# Mutating a minibinder against the glycine cleavage system H protein

The target is the glycine cleavage system H protein from Pseudomonadota: MHSDYPEDRLYHPDALWLMPQGDGEALIGINHHAQKSLGPVMFVDLPRVGAGIRQHAPLGTIESRKAVSDMIAPASGTVLAVNPRLRGEPALLNSDPYGEGWALRVRLAAPADSSGLLAAGDYVKQLVGTGGR

The starting design is a 93-residue minibinder: SEEERRRRQAREDAGYAGARLEFILSFKDPRELLKRAAVAARNFARRVEDSPISDEIRRLQAEVQRLGARGNPGDAERVRELTRRLIEAQRRQ

Folding the sequences together gives this model.
Amino acid sequence: MHSDYPEDRLYHPDALWLMPQGDGEALIGINHHAQKSLGPVMFVDLPRVGAGIRQHAPLGTIESRKAVSDMIAPASGTVLAVNPRLRGEPALLNSDPYGEGWALRVRLAAPADSSGLLAAGDYVKQLVGTGGR
Amino acid sequence: SEEERRRRQAREDAGYAGARLEFILSFKDPRELLKRAAVAARNFARRVEDSPISDEIRRLQAEVQRLGARGNPGDAERVRELTRRLIEAQRRQ
Repeated sequence: MHSDYPEDRLYHPDALWLMPQGDGEALIGINHHAQKSLGPVMFVDLPRVGAGIRQHAPLGTIESRKAVSDMIAPASGTVLAVNPRLRGEPALLNSDPYGEGWALRVRLAAPADSSGLLAAGDYVKQLVGTGGR
Repeated sequence: SEEERRRRQAREDAGYAGARLEFILSFKDPRELLKRAAVAARNFARRVEDSPISDEIRRLQAEVQRLGARGNPGDAERVRELTRRLIEAQRRQ
């Protein structure tokens, strides 16, 4: 079990986490592996409030000097909010990816459906198999 | 007022877009420049609702997206030119 991957949320294989909030809502952000791989984040592009997202499809992008990565949606739903601090403070994605660095809040299309997502332990096993940390 | 909020948001959006375009121009490697420009153009295409977009900006972004999708390093100087025109056009908005 790794403290870098909290057990109170679920993980998409492509590194975004999803944390249910009750009432069919969830928060979404990037995990420790993603923020470490990117290095200092410079720009983030998130969907508009009201936009739809579809599980396994890109919902936005994160850009650093080192790399640019698609954010792959961990679930399908409708965007309720985006973190207003990330445009001016993208480094929150690096320093606090699970807290103040949250990316968006969504209304889930299927609130009880966790298919396609990994618990922290299974996500870590995936990383060990690919050499990630 | 609601109109004042929209104007403030539009100015902030333009400033962010301009900063990103300047960041793209900082890449000396033609392949990296094309990659970063294509990502910016794709993200622009996803956002249409909250900013009036002039026909000039729309056409410039579409051409950047087209050239970026081709991935030809020889197009890098054309993409730099388009990016400079986008910066200028954003300032006129």

The site consists mainly of strands and loops. The target offers nonpolar surface at Met42, Phe43 and Val68, acidic groups at Asp45, Glu63 and Asp70, and basic groups at Arg48, Arg65 and Arg87. The binder meets it chiefly through its first and second helices.

Every structure here is computed, as is every judgment of whether a mutation strengthens, weakens or maintains binding; nothing is measured. Each variant is built on and compared with the baseline, the best design up to that point.

## K28D and I53V

Together, K28D and I53V are predicted to stabilize the complex. Both sit in binder loops, where one reverses a charge and the other trims a nonpolar side chain. Neither position has a steady contact with the target before or after, so the contacts do not explain the gain. The pair enters the baseline.

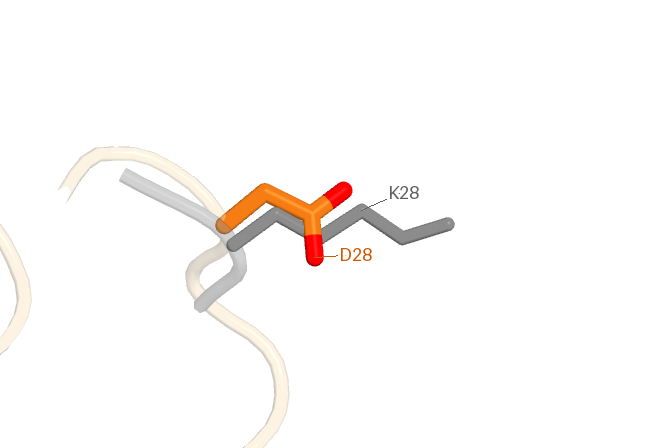
K28D, with the old side chain in gray and the new in orange; target residues, blue in other close-ups, are too distant to appear. Throughout, dashed lines are the polar contacts of just the one model drawn; the text goes by what most predictions agree on, which may be fewer bonds.

## Y16D and S26G

The predicted effect of Y16D with S26G, both in the first helix, is strongly negative. Binder Tyr16 lies against target Phe43 and Arg87 and hydrogen-bonds to the Val44 backbone. Aspartate forms a salt bridge with Arg87 but gives up Phe43 and Val44, while glycine at 26 loses the hydrogen bonds to target Arg65. Either loss could matter, as could glycine's tendency to loosen helices. The baseline stays.

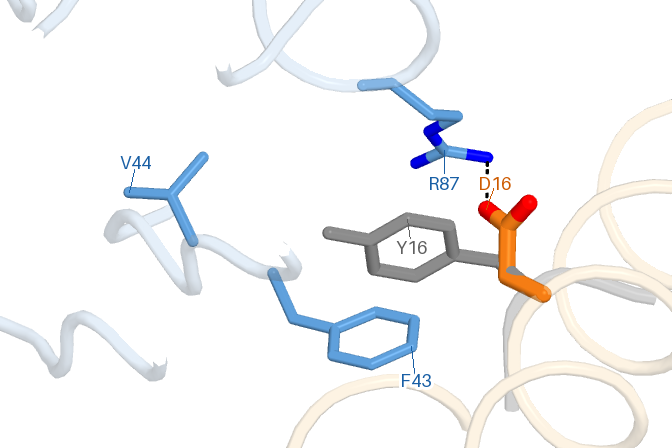
Y16D beside target Phe43, Val44 and Arg87.

## E12D and F23Y

Combining E12D and F23Y in the first helix has a roughly neutral predicted effect. Binder position 12 only grazes target Arg87 with either acid. Tyrosine at 23 preserves the phenylalanine's packing against target Met42, Phe43 and Glu63, and trades packing against Arg65 for a hydrogen bond to its backbone. Either aromatic ring seems acceptable here, but neither mutation is carried forward.

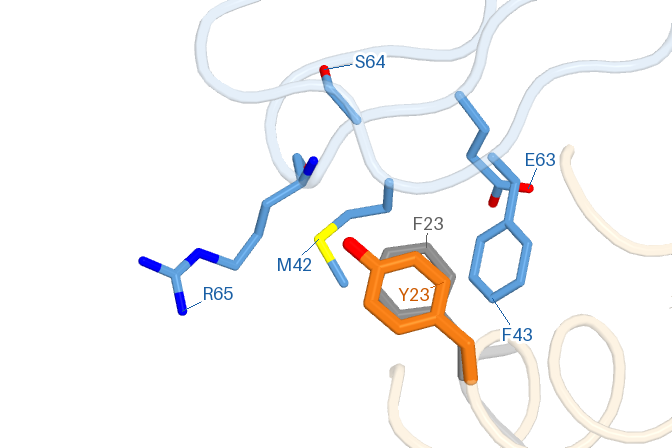
F23Y among target Met42, Phe43, Glu63, Ser64 and Arg65.

## S26E and K35R

S26E plus K35R is predicted to destabilize the complex. Glutamate at binder position 26 replaces serine's hydrogen bonds to target Arg65 with a salt bridge. In the second helix, binder Lys35 rests against target Val68, whereas arginine finds no lasting partner. The new charge pair may not repay these losses, though the two mutations cannot be judged separately. Both are dropped.

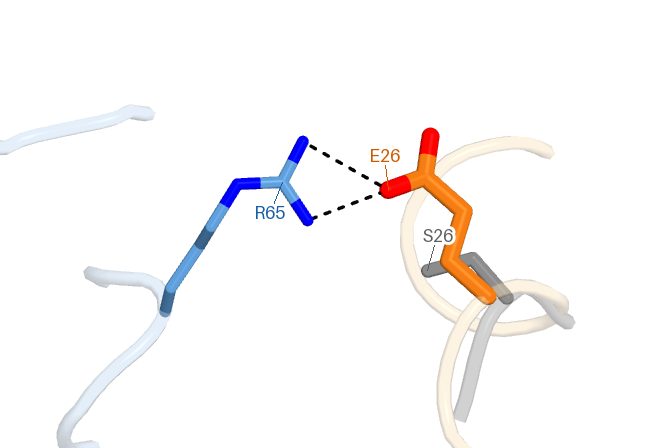
S26E next to target Arg65.

## G18A and N43D

For G18A with N43D, the predicted effect is positive. Binder position 18 makes no steady target contact either way, although alanine may firm up the first helix. In the second, Asp43 keeps the asparagine's hydrogen bond to target Thr61 and its packing against target Asp45, despite bringing like charges together.

Nearby, binder Arg42 gains a hydrogen bond to target Thr61, and binder Arg47 now lies against target Pro47 and pairs with Asp45. That positive charge may ease the repulsion between the acids. Neither mutation can take sole credit, and both join the baseline.

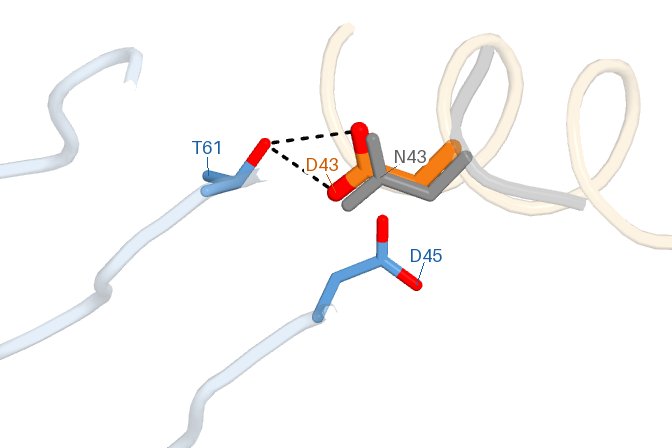
N43D with target Asp45 and Thr61.

## I24K and S26E

I24K and S26E, both in the first helix, are predicted to destabilize the complex substantially. Binder Ile24 only brushes target Glu63, while lysine forms a salt bridge with it. Glu26 again swaps hydrogen bonding to target Arg65 for a salt bridge. Meanwhile, binder Arg47 loses its contacts with target Pro47 and Leu59. Charged groups must shed water to pair up, which may be why extra salt bridges fail to pay here. The baseline is unchanged.

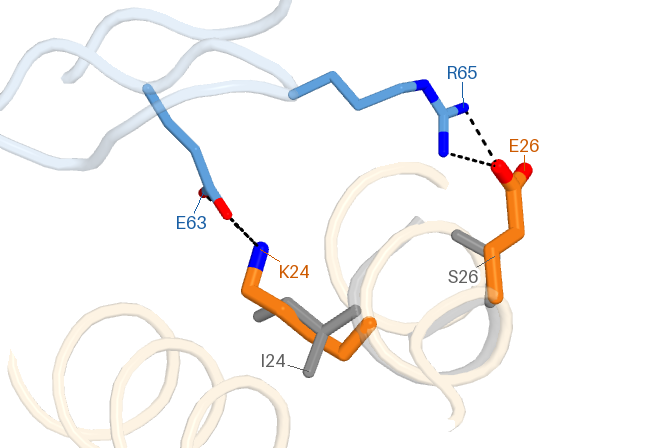
S26E and I24K with target Glu63 and Arg65.

## V39E

On its own, V39E has a strongly negative predicted effect and is rejected. Binder Val39, in the second helix, sits against target Val68. The variant cannot be placed reliably on the target, so its contacts are unknown. A plausible cause is the cost of pressing a longer, charged side chain onto a nonpolar spot.

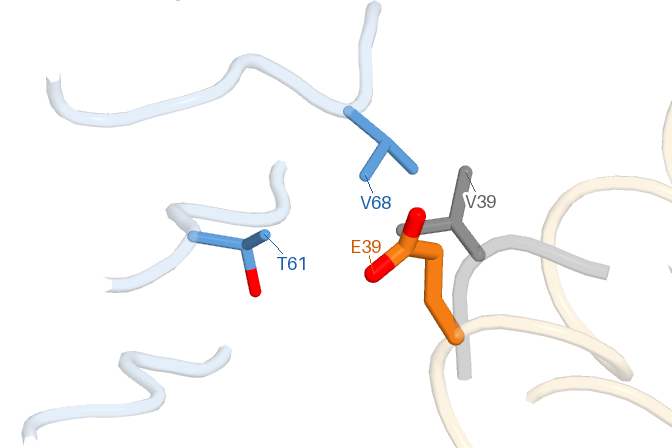
V39E near target Thr61 and Val68.

## R20W and D50V

The variant carrying R20W and D50V is predicted to destabilize the complex severely. In the baseline, Arg20 of the first helix lies along target Phe43 and forms a salt bridge with Glu63, while binder loop residue Asp50 touches target Arg48. No dependable arrangement emerges for the variant. Tryptophan's bulk and lack of charge may be responsible, but D50V could contribute. Neither is kept.

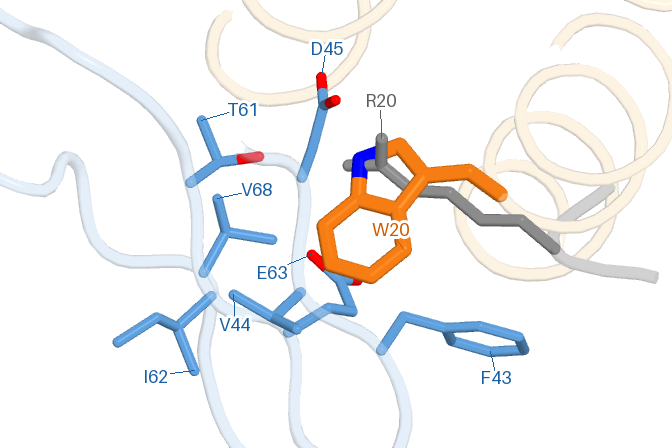
R20W amid target residues including Phe43, Asp45, Thr61 and Glu63.

## R47Y and E49R

With R47Y and E49R, the predicted effect is large and negative. From the second helix, binder Arg47 forms a salt bridge with target Asp45, leans on Pro47 and hydrogen-bonds to the Leu59 backbone. Tyrosine maintains none of this. Binder loop position 49 has no steady contact in either the baseline or the variant, so losing Arg47 is the likelier cause. The baseline holds.

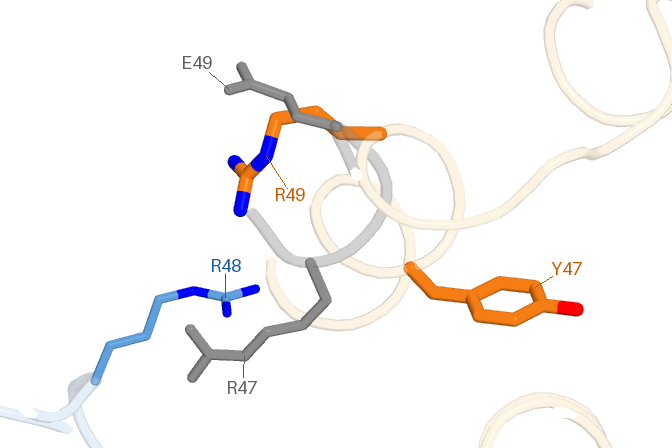
R47Y and E49R near target Arg48, with the old binder overlaid on the new pose.

## R20N and F23Q

Pairing R20N with F23Q is predicted to destabilize the complex greatly. Binder Arg20 and Phe23 both cover target Phe43 and contact Glu63, and the ring also reaches Met42, Ser64 and Arg65. The variant has no trustworthy placement to inspect. Neutral amides would probably replace neither the charge nor the broad packing surface, and the pair is set aside.

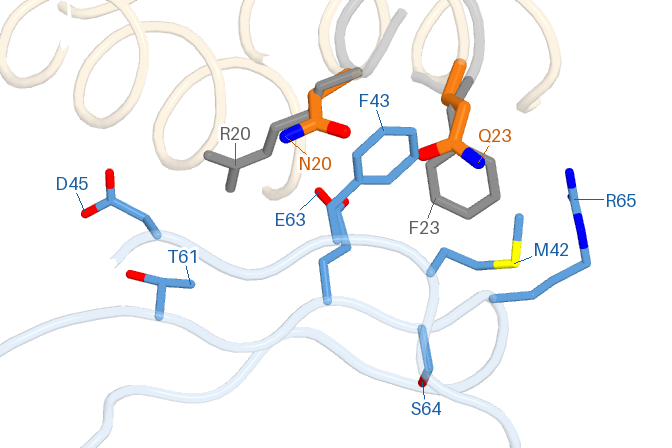
F23Q and R20N laid onto the earlier design's pose, with target residues including Met42, Phe43, Glu63 and Arg65.

## V39L

The predicted effect of V39L is sharply negative. Leucine keeps the valine's contact with target Val68 and also reaches Thr61 and Glu63. However, binder Tyr16 loses its hydrogen bond to the target Val44 backbone, Ala19 leaves target Phe43, and Phe23 leaves target Ser64. The extra bulk may nudge the first helix out of its seat. Together with V39E, this suggests a space suited to a small nonpolar residue, and valine stays.

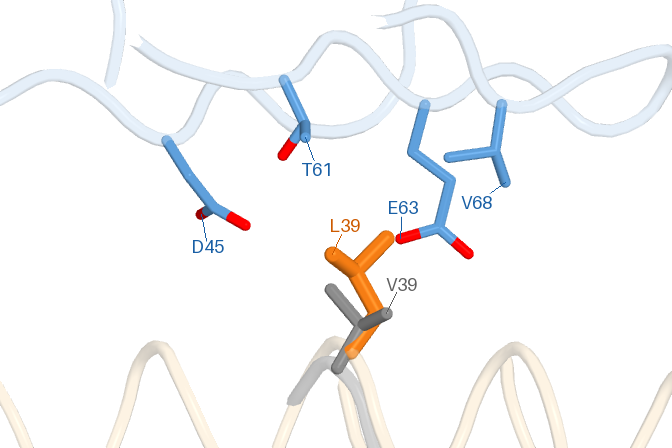
V39L with target Asp45, Thr61, Glu63 and Val68, the old binder superimposed on the new pose.

## Y16A and R47L

Y16A together with R47L is predicted to destabilize the complex heavily. Alanine at binder position 16 still touches target Arg87 but, like aspartate earlier, loses Phe43 and the Val44 backbone. Leucine at 47 gives up the arginine's interactions with target Asp45, Pro47 and Leu59 and merely skims Arg87. Each helix appears to lose an anchor, and neither mutation is retained.

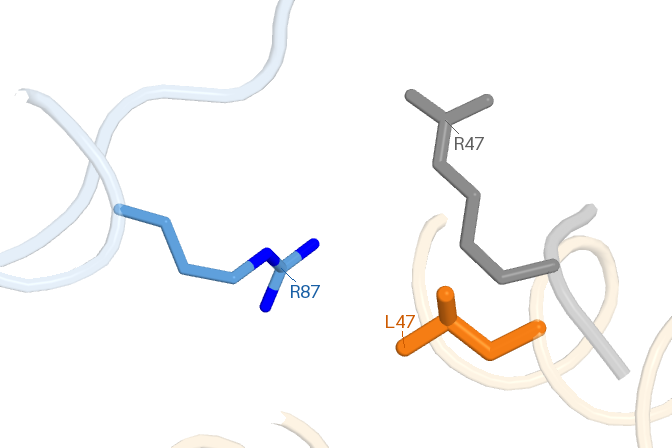
R47L and target Arg87, with the old binder laid over the new pose.

## R42Y and R47Y

R42Y and R47Y, both in the second helix, have a negative predicted effect. Binder Arg42 hydrogen-bonds to target Thr61 and pairs with Asp70, whereas tyrosine only just reaches Asp45. Tyr47 again has no steady contact. The binder shifts, forming salt bridges from its Asp43 to target Arg87 and its Arg20 to target Asp45. These may explain why the penalty is milder than in the other variants lacking Arg47. The baseline remains.

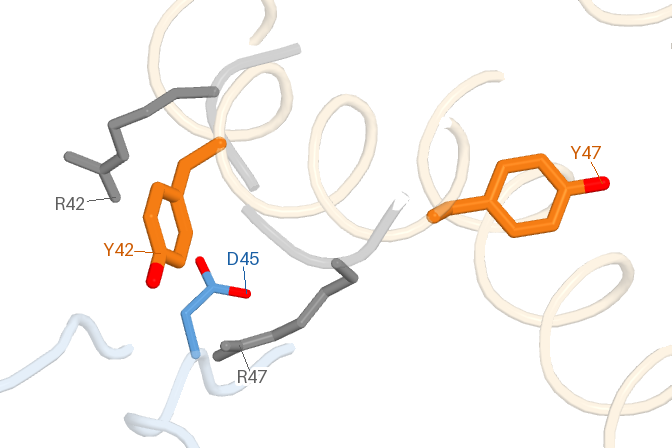
R47Y and R42Y near target Asp45, with the old binder aligned to the new pose.

## S26Q

S26Q is predicted to stabilize the complex. Like serine, glutamine hydrogen-bonds to target Arg65. Elsewhere, binder Ile24 settles against target Glu63, and binder Arg47 gains a hydrogen bond to the target Leu46 backbone. Glutamine's longer reach and greater helix preference may let the binder seat better. The similarly sized glutamate appears only alongside other mutations, so a preference for a neutral residue is tentative. S26Q joins the baseline.

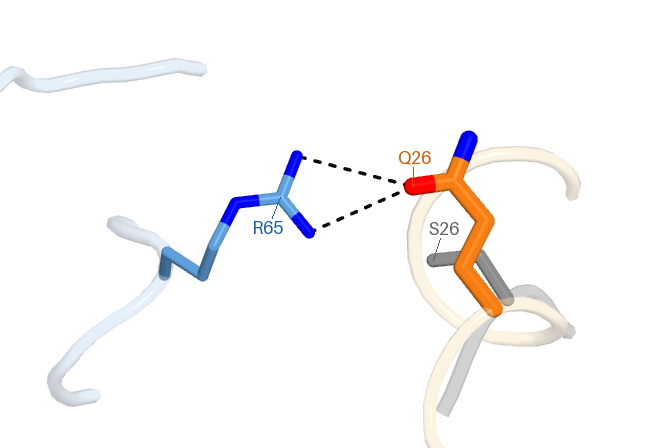
S26Q beside target Arg65.

## R36Y

For R36Y, the predicted effect is strongly negative. Binder Arg36, in the second helix, forms a salt bridge with target Glu63, hydrogen-bonds to the Ser64 and Arg65 backbone, and lies across Ala67 and Val68. The variant's position on the target is too uncertain to describe. A rigid, neutral ring presumably cannot reproduce this network, and the arginine is kept.

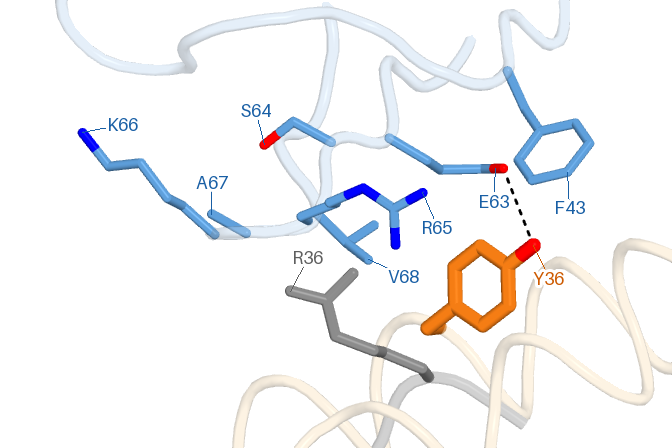
R36Y with target Phe43 and the stretch from Glu63 to Val68.

## F23I and D43F

Introducing F23I and D43F is predicted to destabilize the complex by a wide margin. Isoleucine at binder position 23 retains target Met42 and Phe43 but no longer reaches Glu63, Ser64 or Arg65. Phenylalanine at binder position 43 still touches target Asp45 but cannot hydrogen-bond to Thr61. Removing the like-charge pairing apparently does not offset these losses, and both mutations are discarded.

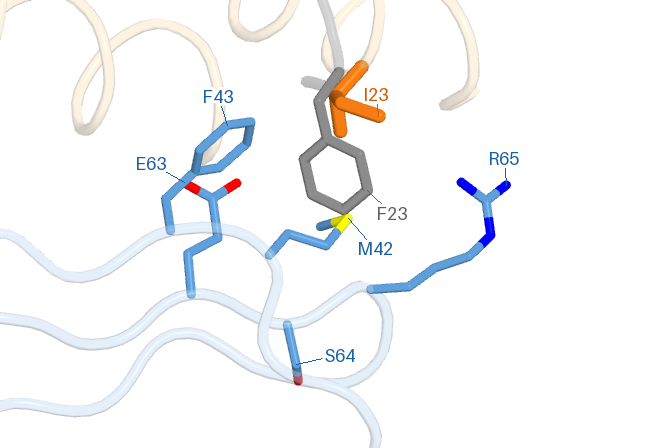
F23I facing target Met42, Phe43, Glu63, Ser64 and Arg65.

## The design with G18A, S26Q, K28D, N43D and I53V

The best design overall is the baseline reached with S26Q: SEEERRRRQAREDAGYAAARLEFILQFDDPRELLKRAAVAARDFARRVEDSPVSDEIRRLQAEVQRLGARGNPGDAERVRELTRRLIEAQRRQ

Relative to the start, its five mutations have a large positive predicted effect, and its interface is modelled with confidence.

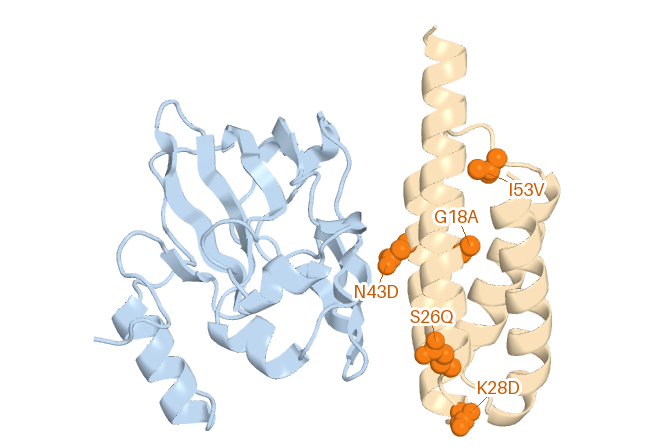
The whole final complex, with the target in pale blue, the binder in pale orange and side chains that differ from the start as orange spheres.

## What this target wants from a binder

On the binder's first helix, the predictions favor aromatic rings around target Phe43: tyrosine at 16, which also reaches the target backbone, and phenylalanine or tyrosine at 23. They also favor arginine at 20, paired with target Glu63, and glutamine at 26, hydrogen-bonded to target Arg65.

On the second helix, they favor arginines at 36, 42 and 47, facing target Glu63, Asp70 and Asp45 respectively, with a compact valine at 39 and a small hydrogen-bonding residue such as aspartate at 43. The evidence is cleanest at 26, 36 and 39, where mutations are tested alone.

The predictions argue against adding bulk or charge at 39, removing the aromatic rings, or replacing the interface arginines. An added salt bridge or packing contact is no guarantee of better predicted binding, especially when existing contacts slip elsewhere.